Biochemist: The target is an Rrf2 family transcriptional regulator from Bacteria candidate phyla, with this sequence: MYKICLIYEMATRKVGFMKMSTRSRYGLRMLLDLARYPRDQFIPLRVIASKLGLSKKYLERIARTLESHDLITAVKGVKGGYQLKDDPTGIKISEVLSALEGNLALSECLTTDCARQDDCLASRFWIKLGQNISSYLDRQTLADLMKEA

The starting minibinder is: GGKLMTKKEFEKRNDEIEKEFEEVFKKHDAGKISDEEDDEKAEELHKRYNELHEEYDKSLANQ

Backbone model:
Amino acid sequence: MYKICLIYEMATRKVGFMKMSTRSRYGLRMLLDLARYPRDQFIPLRVIASKLGLSKKYLERIARTLESHDLITAVKGVKGGYQLKDDPTGIKISEVLSALEGNLALSECLTTDCARQDDCLASRFWIKLGQNISSYLDRQTLADLMKEA
Amino acid sequence: GGKLMTKKEFEKRNDEIEKEFEEVFKKHDAGKISDEEDDEKAEELHKRYNELHEEYDKSLANQ
């Protein structure tokens, strides 16, 4: 993830782009942490925040975004907490980043009608790079990242 | 360094950081700061959060 964030940032500085946010980095870490628990267990927010070294207020915000995109389930109350909605093998990284960052399109140059887009070799390079990044993210699951850890 | 941090002092400083997070979120939700500014402020606050917790952990270990 970190290498992709740096490459993505470098590739888009010339053509504009959504930077990999702190929210996406910590949101992914939250999901990776939850994936280490049995699927039938709800993990209290304070436990997750303590393990990740994160503010509870910030983690609550991330959790609301993830829940609204059906990546986690939240239950209120004394026995409440969070769990993954699906098995880690069924959670694509592109899906996670889309929820946290919105569209992963690399730049306005790739999604906007640029007068020079048809003849611009640099634009073709950025389009190809974006397609490769998207393809990679579509092939990666949360389970795949757990194995690399 | 004789920087003994009490539990009460730690909790006060931690609560201040949590309040700053909430204030940043309110500004962002109200459209007063950009997504980029929101993310930059969150990174700064997390750095302060981690420094505070590291300082407190060292204080406990030295007792």

Structural biologist: Every structure and effect on binding we discuss is a prediction, presumably a reasonable guess, but not a measurement.

Biochemist: The first round changes binder alanine 42 to arginine, in helix 2. What happens?

Structural biologist: The edit is predicted to be severely damaging. Ala42 rests against the target's Tyr58, and with arginine there is no reliable placement of the binder. I infer that a long, charged side chain cannot fit where the methyl group sits. Alanine stays.

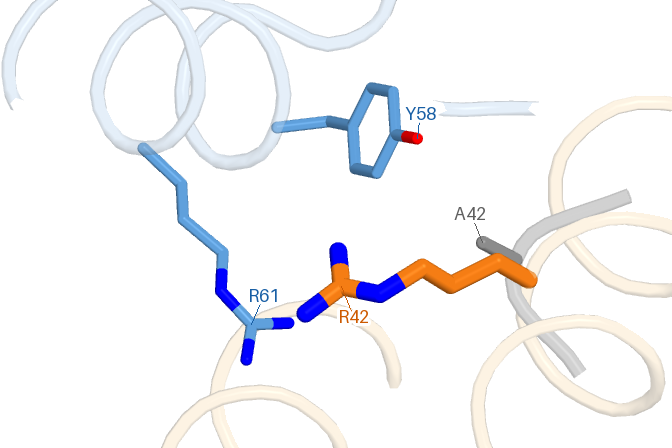
Binder alanine 42 to arginine, overlaid on the earlier pose, with the old side chain gray, the new one orange, and target Tyr58 and Arg61 blue. Only one of the repeated predictions is pictured each time, with dashes for its possible hydrogen bonds; the text goes by what most predictions agree on, which may be fewer bonds.

Biochemist: What about tyrosine 49 to phenylalanine, further along that helix?

Structural biologist: Computed binding goes up, and this becomes the incumbent, the design that subsequent edits build on. Both rings lie against the target's loop at Gly53, Leu54 and Ser55, but phenylalanine gives up a hydrogen bond to the Leu54 backbone. Perhaps that bond does not repay the cost of stripping water from the tyrosine hydroxyl.

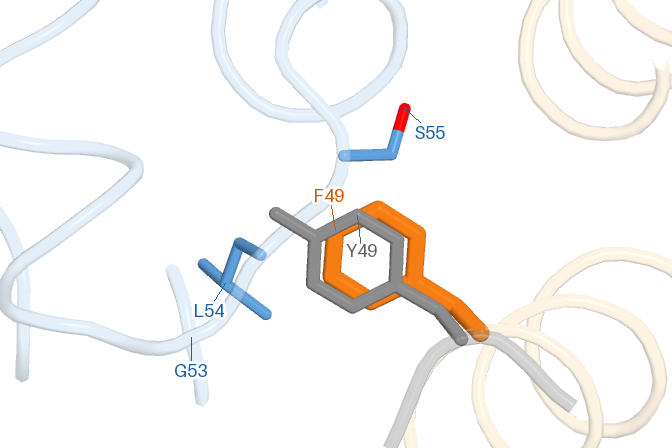
Binder tyrosine 49 to phenylalanine, beside target Gly53, Leu54 and Ser55.

Biochemist: And glutamate 55 to histidine, also in the binder's helix 2?

Structural biologist: It ranks about the same. Neither side chain keeps up any contact with the target, which probably explains the indifference. The incumbent retains Glu55.

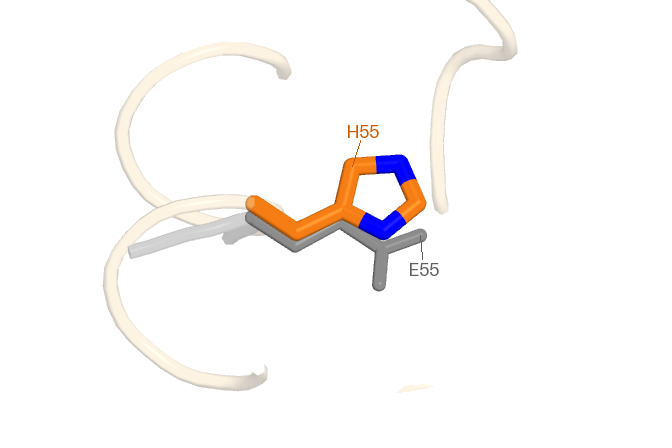
Binder glutamate 55 to histidine, with no target residue near enough to draw.

Biochemist: This round pairs glutamate 18 to aspartate in helix 1 with aspartate 39 to glutamine in helix 2.

Structural biologist: The pair is predicted to be tolerated, without a gain, so neither is kept. The shorter Asp18 still hydrogen-bonds to target Ser55 and touches Lys57, but loses the bonds to the Lys56 and Lys57 backbone. Gln39 hydrogen-bonds to target Arg23, giving up contacts with Ser21, Thr22 and the Arg23 backbone. New interactions elsewhere, including a salt bridge from binder Asp29 to target Arg61, may compensate.

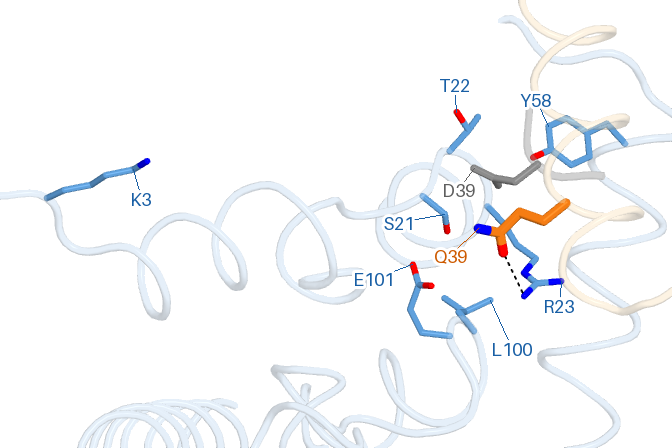
Binder aspartate 39 to glutamine, with nearby target residues including Ser21, Thr22 and Arg23.

Biochemist: How does phenylalanine 49 to methionine fare?

Structural biologist: Computed binding is essentially unchanged. Methionine keeps the packing against target Leu54 and Ser55, though not Gly53, so a flexible nonpolar chain seems able to stand in for the ring. Elsewhere, binder His46 picks up target Ser55 while binder His28 lets go of target Arg61. Phe49 remains.

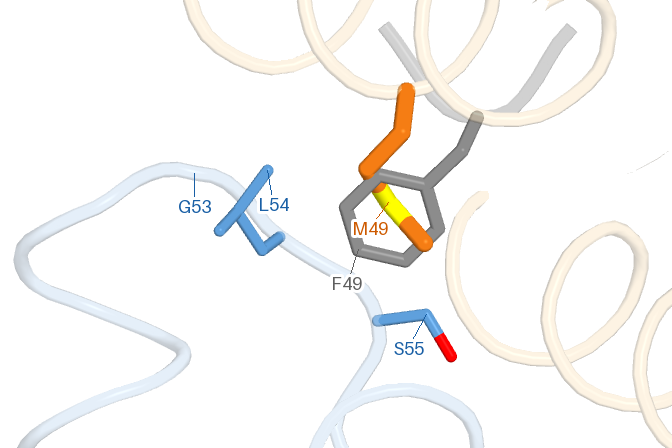
Binder phenylalanine 49 to methionine, near target Gly53, Leu54 and Ser55.

Biochemist: What comes of aspartate 38 to tyrosine, in helix 2?

Structural biologist: The modelled interaction gets weaker. Asp38 forms a salt bridge with target Arg61, whereas tyrosine simply lies against Arg23 and Arg61. These positive side chains probably prefer an acidic partner, even though binder Asp29 now pairs with Arg61. The edit is dropped.

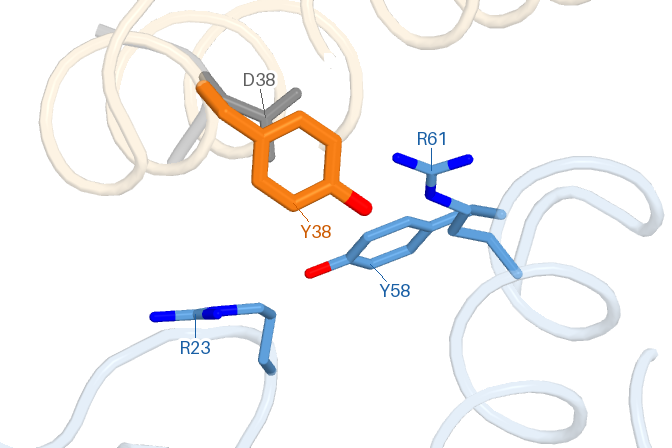
Binder aspartate 38 to tyrosine, among target Arg23, Tyr58 and Arg61.

Biochemist: Next is phenylalanine 21 to aspartate in helix 1, together with glutamate 36 to aspartate in helix 2.

Structural biologist: That combination is strongly disfavored by the calculation and is discarded. Phe21 sits against target Ser55 and Tyr58, Glu36 has no lasting target contact, and the variant lacks a dependable bound arrangement. Putting a charge in place of an interface ring is the likelier cause, but this round cannot separate the edits.

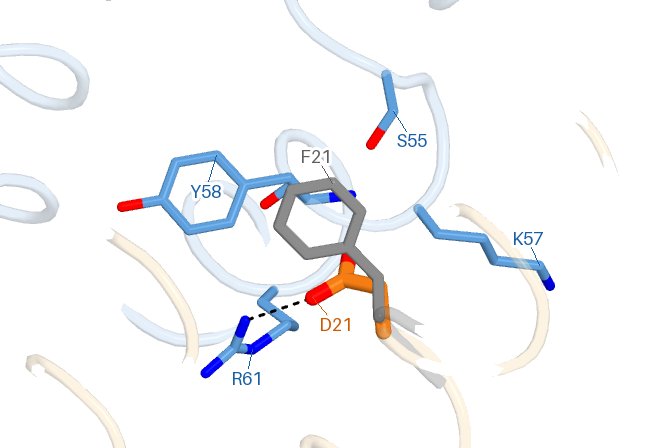
Binder phenylalanine 21 to aspartate, with target Ser55, Lys57, Tyr58 and Arg61.

Biochemist: And phenylalanine 25 to leucine, one turn along helix 1?

Structural biologist: It ranks worse, so Phe25 stays. The ring spans target Lys57, Tyr58 and Arg61, while leucine reaches only Arg61. Being hydrophobic is apparently not enough here. A broad ring can cover both the tyrosine and the aliphatic stems of its charged neighbours.

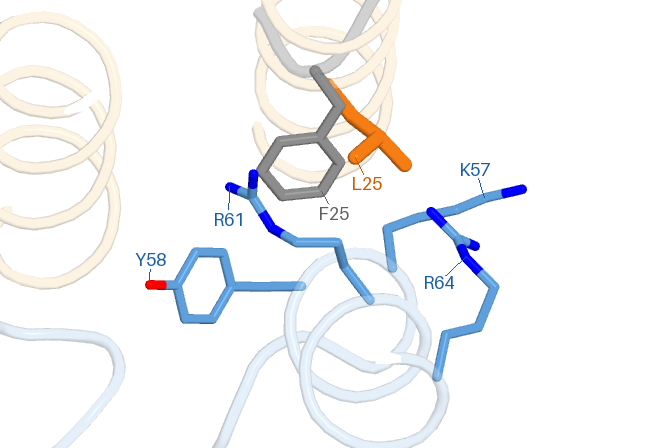
Binder phenylalanine 25 to leucine, facing target Lys57, Tyr58, Arg61 and Arg64.

Biochemist: What about aspartate 35 to glycine plus aspartate 38 to phenylalanine, both in helix 2?

Structural biologist: Computed binding falls sharply, and neither edit is kept. Asp35 only grazes target Arg23, while Asp38 pairs with target Arg61. With both replaced, the binder cannot be positioned with confidence. Losing the salt bridge may hurt, and glycine may loosen the helix, but I cannot apportion the effect.

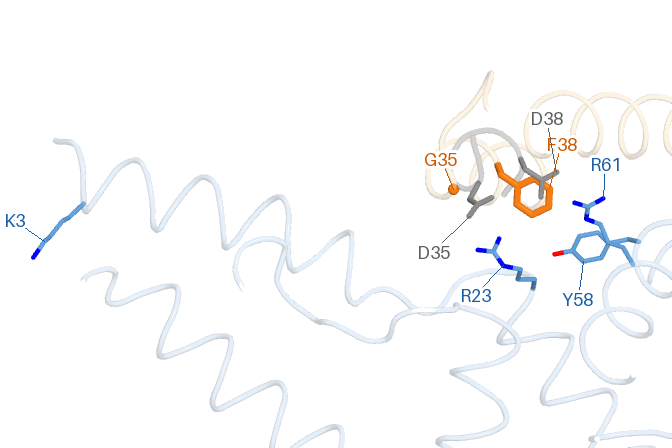
Binder aspartate 35 to glycine and aspartate 38 to phenylalanine, with target Lys3, Arg23, Tyr58 and Arg61.

Biochemist: The next round takes glutamate 43 to isoleucine, in the same helix.

Structural biologist: This is predicted to be advantageous and gives a new incumbent. Glu43 hydrogen-bonds to target Thr22, which isoleucine merely brushes. Binder His46 gains a bond to the target's Ser55 backbone, but other contacts disappear, including its packing against target Tyr26. The contacts do not clearly explain the improvement.

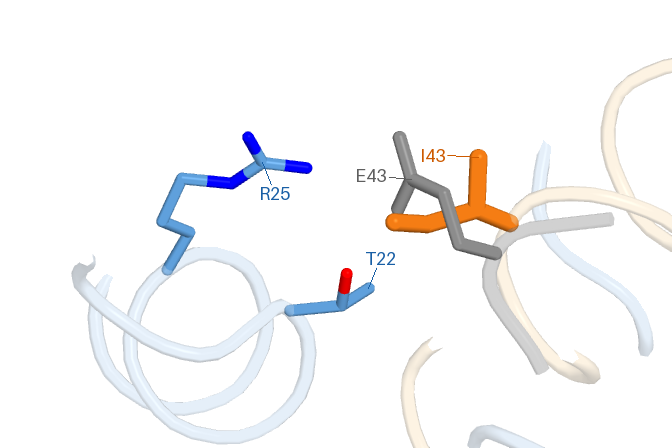
Binder glutamate 43 to isoleucine, next to target Thr22 and Arg25.

Biochemist: What does histidine 28 to asparagine do, in helix 1?

Structural biologist: Computed binding goes down. His28 both hydrogen-bonds to target Arg61 and leans against it, while asparagine preserves only the bond. That suggests the ring's surface matters, although binder His46 also loses its bond to the target's Ser55 backbone. His28 is retained.

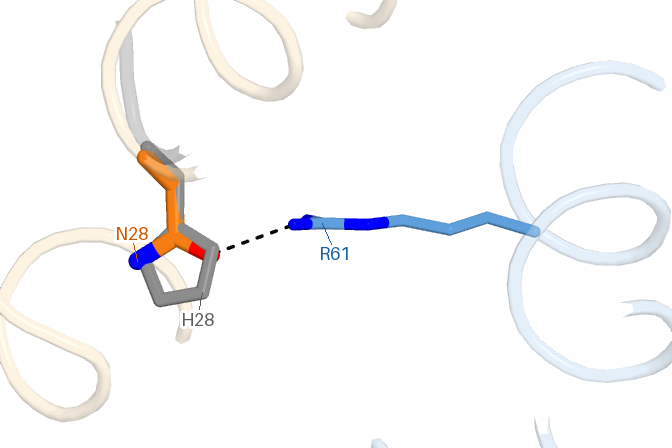
Binder histidine 28 to asparagine, beside target Arg61.

Biochemist: And histidine 46 to glutamine, in helix 2?

Structural biologist: The modelled interaction holds about level. Glutamine preserves the packing against target Leu54 and Tyr58 and the bond to the Ser55 backbone, and adds a bond to the Gly53 backbone. Meanwhile binder Asp39 loses its hold on target Ser21 and Thr22, possibly cancelling any benefit. The incumbent keeps His46.

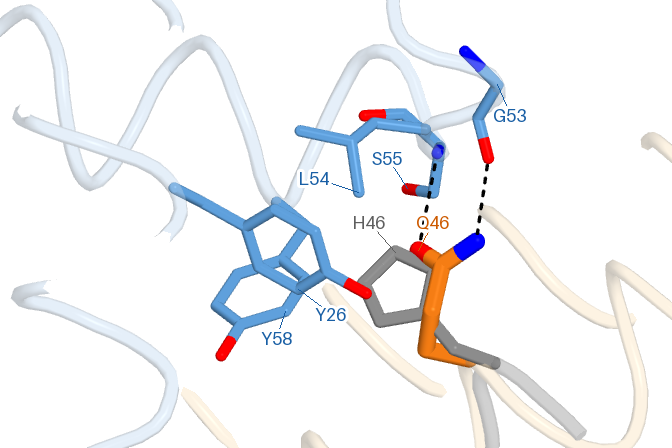
Binder histidine 46 to glutamine, with target Tyr26, Gly53, Leu54, Ser55 and Tyr58.

Biochemist: Back in helix 1, what follows from glutamate 18 to isoleucine?

Structural biologist: It ranks far worse and is set aside. Glu18 hydrogen-bonds to target Ser55 and to the backbone of Lys56 and Lys57, where a target helix begins. Exposed backbone NH groups at a helix start generally suit a carboxylate. Isoleucine's side chain cannot accept hydrogen bonds, which may be why no convincing complex emerges.

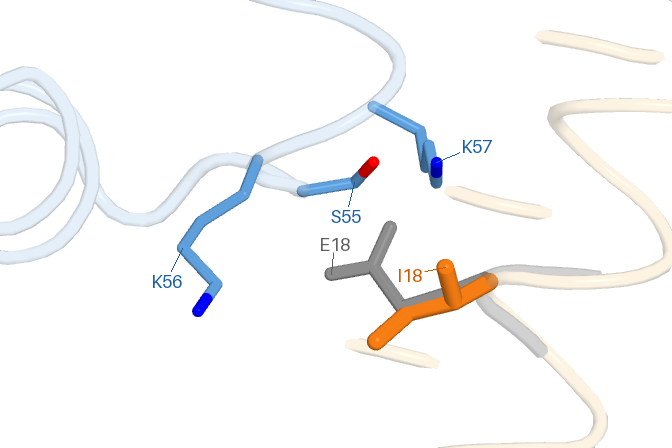
Binder glutamate 18 to isoleucine, overlaid on the earlier pose, with target Ser55, Lys56 and Lys57.

Biochemist: How about phenylalanine 21 to glutamine?

Structural biologist: The modelled interaction gets much weaker, so Phe21 stays. Glutamine touches target Lys57 and Tyr58 instead of Ser55 and Tyr58, and the salt bridge from binder Asp38 to target Arg61 disappears. This edit isolates position 21, and suggests that its large nonpolar ring helps seat the wider interface.

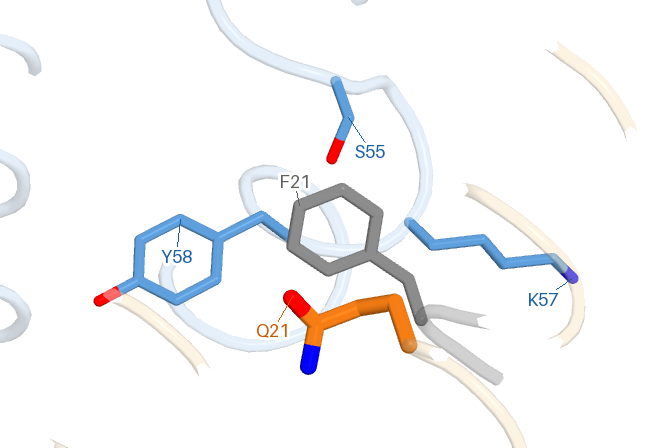
Binder phenylalanine 21 to glutamine, near target Ser55, Lys57 and Tyr58.

Biochemist: Now histidine 28 to glutamine comes with aspartate 39 to serine, one on each helix.

Structural biologist: Together they are predicted to be very damaging, and both are dropped. Gln28 keeps the hydrogen bond to target Arg61 without the packing, as asparagine does. Ser39 still contacts target Thr22 but loses Ser21 and the bond to the Thr22 side chain. Binder Glu18 also loses its bonds to the target backbone, and binder Asp38 its bridge to Arg61. Neither edit can be blamed alone.

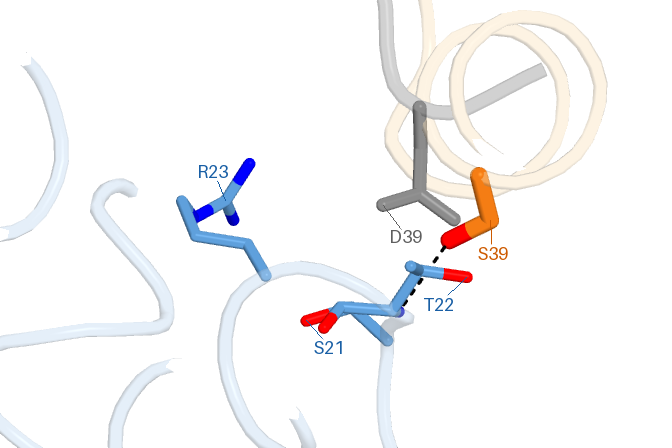
Binder aspartate 39 to serine, beside target Ser21, Thr22 and Arg23.

Biochemist: What happens with glutamate 18 to glutamine?

Structural biologist: Computed binding drops steeply. Glutamine is nearly the same size and can hydrogen-bond, yet the variant has no trustworthy docked position. I infer that negative charge matters beside target Ser55, Lys56 and Lys57. That also fits the isoleucine result and the tolerated pair containing aspartate. Glu18 remains.

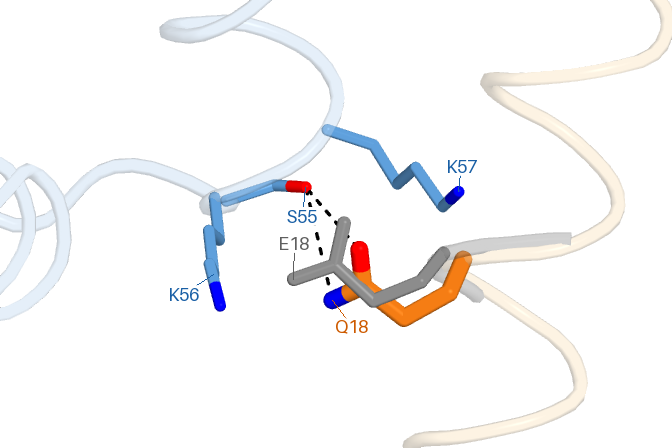
Binder glutamate 18 to glutamine, with target Ser55, Lys56 and Lys57.

Biochemist: This round combines aspartate 38 to glutamate with isoleucine 43 to glutamate, in helix 2.

Structural biologist: The pair is favored by the calculation and becomes the incumbent. Asp38 bridges to target Arg23 and Arg61 in the preceding design, whereas Glu38 pairs only with Arg61 and binder Asp39 takes up Arg23. The restored Glu43 again hydrogen-bonds to target Thr22, and binder Asp29 gains a salt bridge to target Arg64. Only Glu38 distinguishes this design from the lower-ranked incumbent of round two, so its extra reach may help the charges pair up. Whether restoring Glu43 itself helps is unresolved.

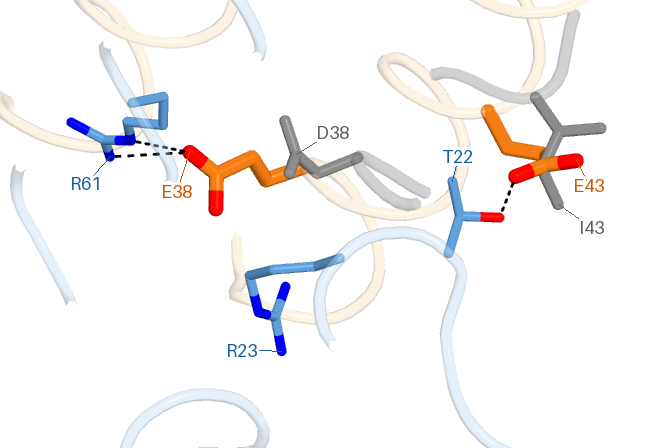
Binder aspartate 38 to glutamate and isoleucine 43 to glutamate, with target Thr22, Arg23 and Arg61.

Biochemist: How does histidine 46 to glutamine do on this incumbent?

Structural biologist: It is again predicted to be tolerated, with no real change. Here His46 hydrogen-bonds to target Tyr26 and nestles against Tyr26 and Tyr58. Glutamine keeps Tyr58 but trades Tyr26 for Leu54 and bonds to the Gly53 and Ser55 backbone. The exchange seems even, and His46 stays.

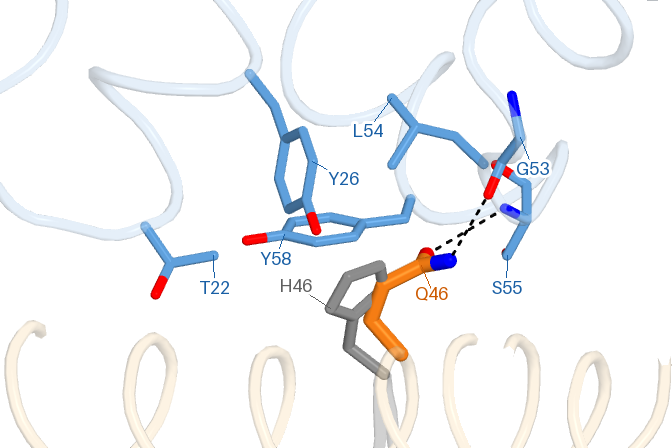
Binder histidine 46 to glutamine, among target residues including Tyr26, Gly53, Leu54, Ser55 and Tyr58.

Biochemist: Which design is best overall?

Structural biologist: The one carrying tyrosine 49 to phenylalanine and aspartate 38 to glutamate, with position 43 back at its original glutamate. It ranks far better than the start, and its interface is predicted with confidence.

Its sequence is: GGKLMTKKEFEKRNDEIEKEFEEVFKKHDAGKISDEEEDEKAEELHKRFNELHEEYDKSLANQ

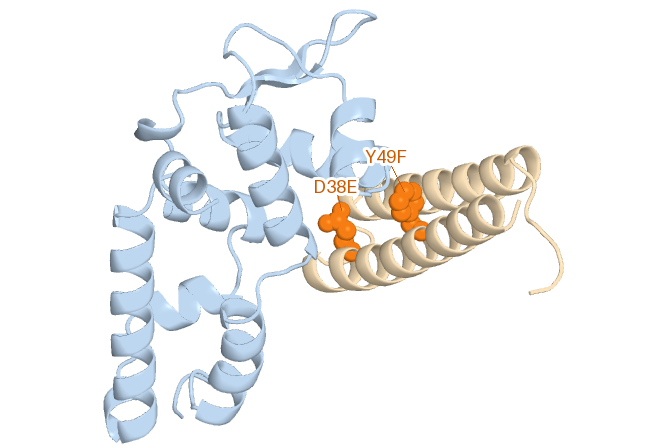
The whole final complex, with the target pale blue, the binder pale orange, and side chains that differ from the start as orange spheres.

Biochemist: So what does this target want from a binder?

Structural biologist: The predictions favor close packing around the target's Tyr58 and the loop before it. On the binder, that means aromatic rings at Phe21 and Phe25, a small Ala42, and a nonpolar residue at 49, where phenylalanine and methionine do about equally well. Position 46 accepts histidine or glutamine, both able to pack and hydrogen-bond, while position 28 prefers histidine against target Arg61.

Around that core, they favor acids facing the target's positive charges. Binder Glu18 caps the target helix beginning at Lys56, and binder Glu38 pairs with target Arg61. Binder Glu22, Asp29 and Asp39 add modelled salt bridges, though none is tested alone. The predictions argue against neutralizing position 18, putting an aromatic ring at 38, making 21 polar, shrinking 25, or crowding 42 with a long, positive side chain.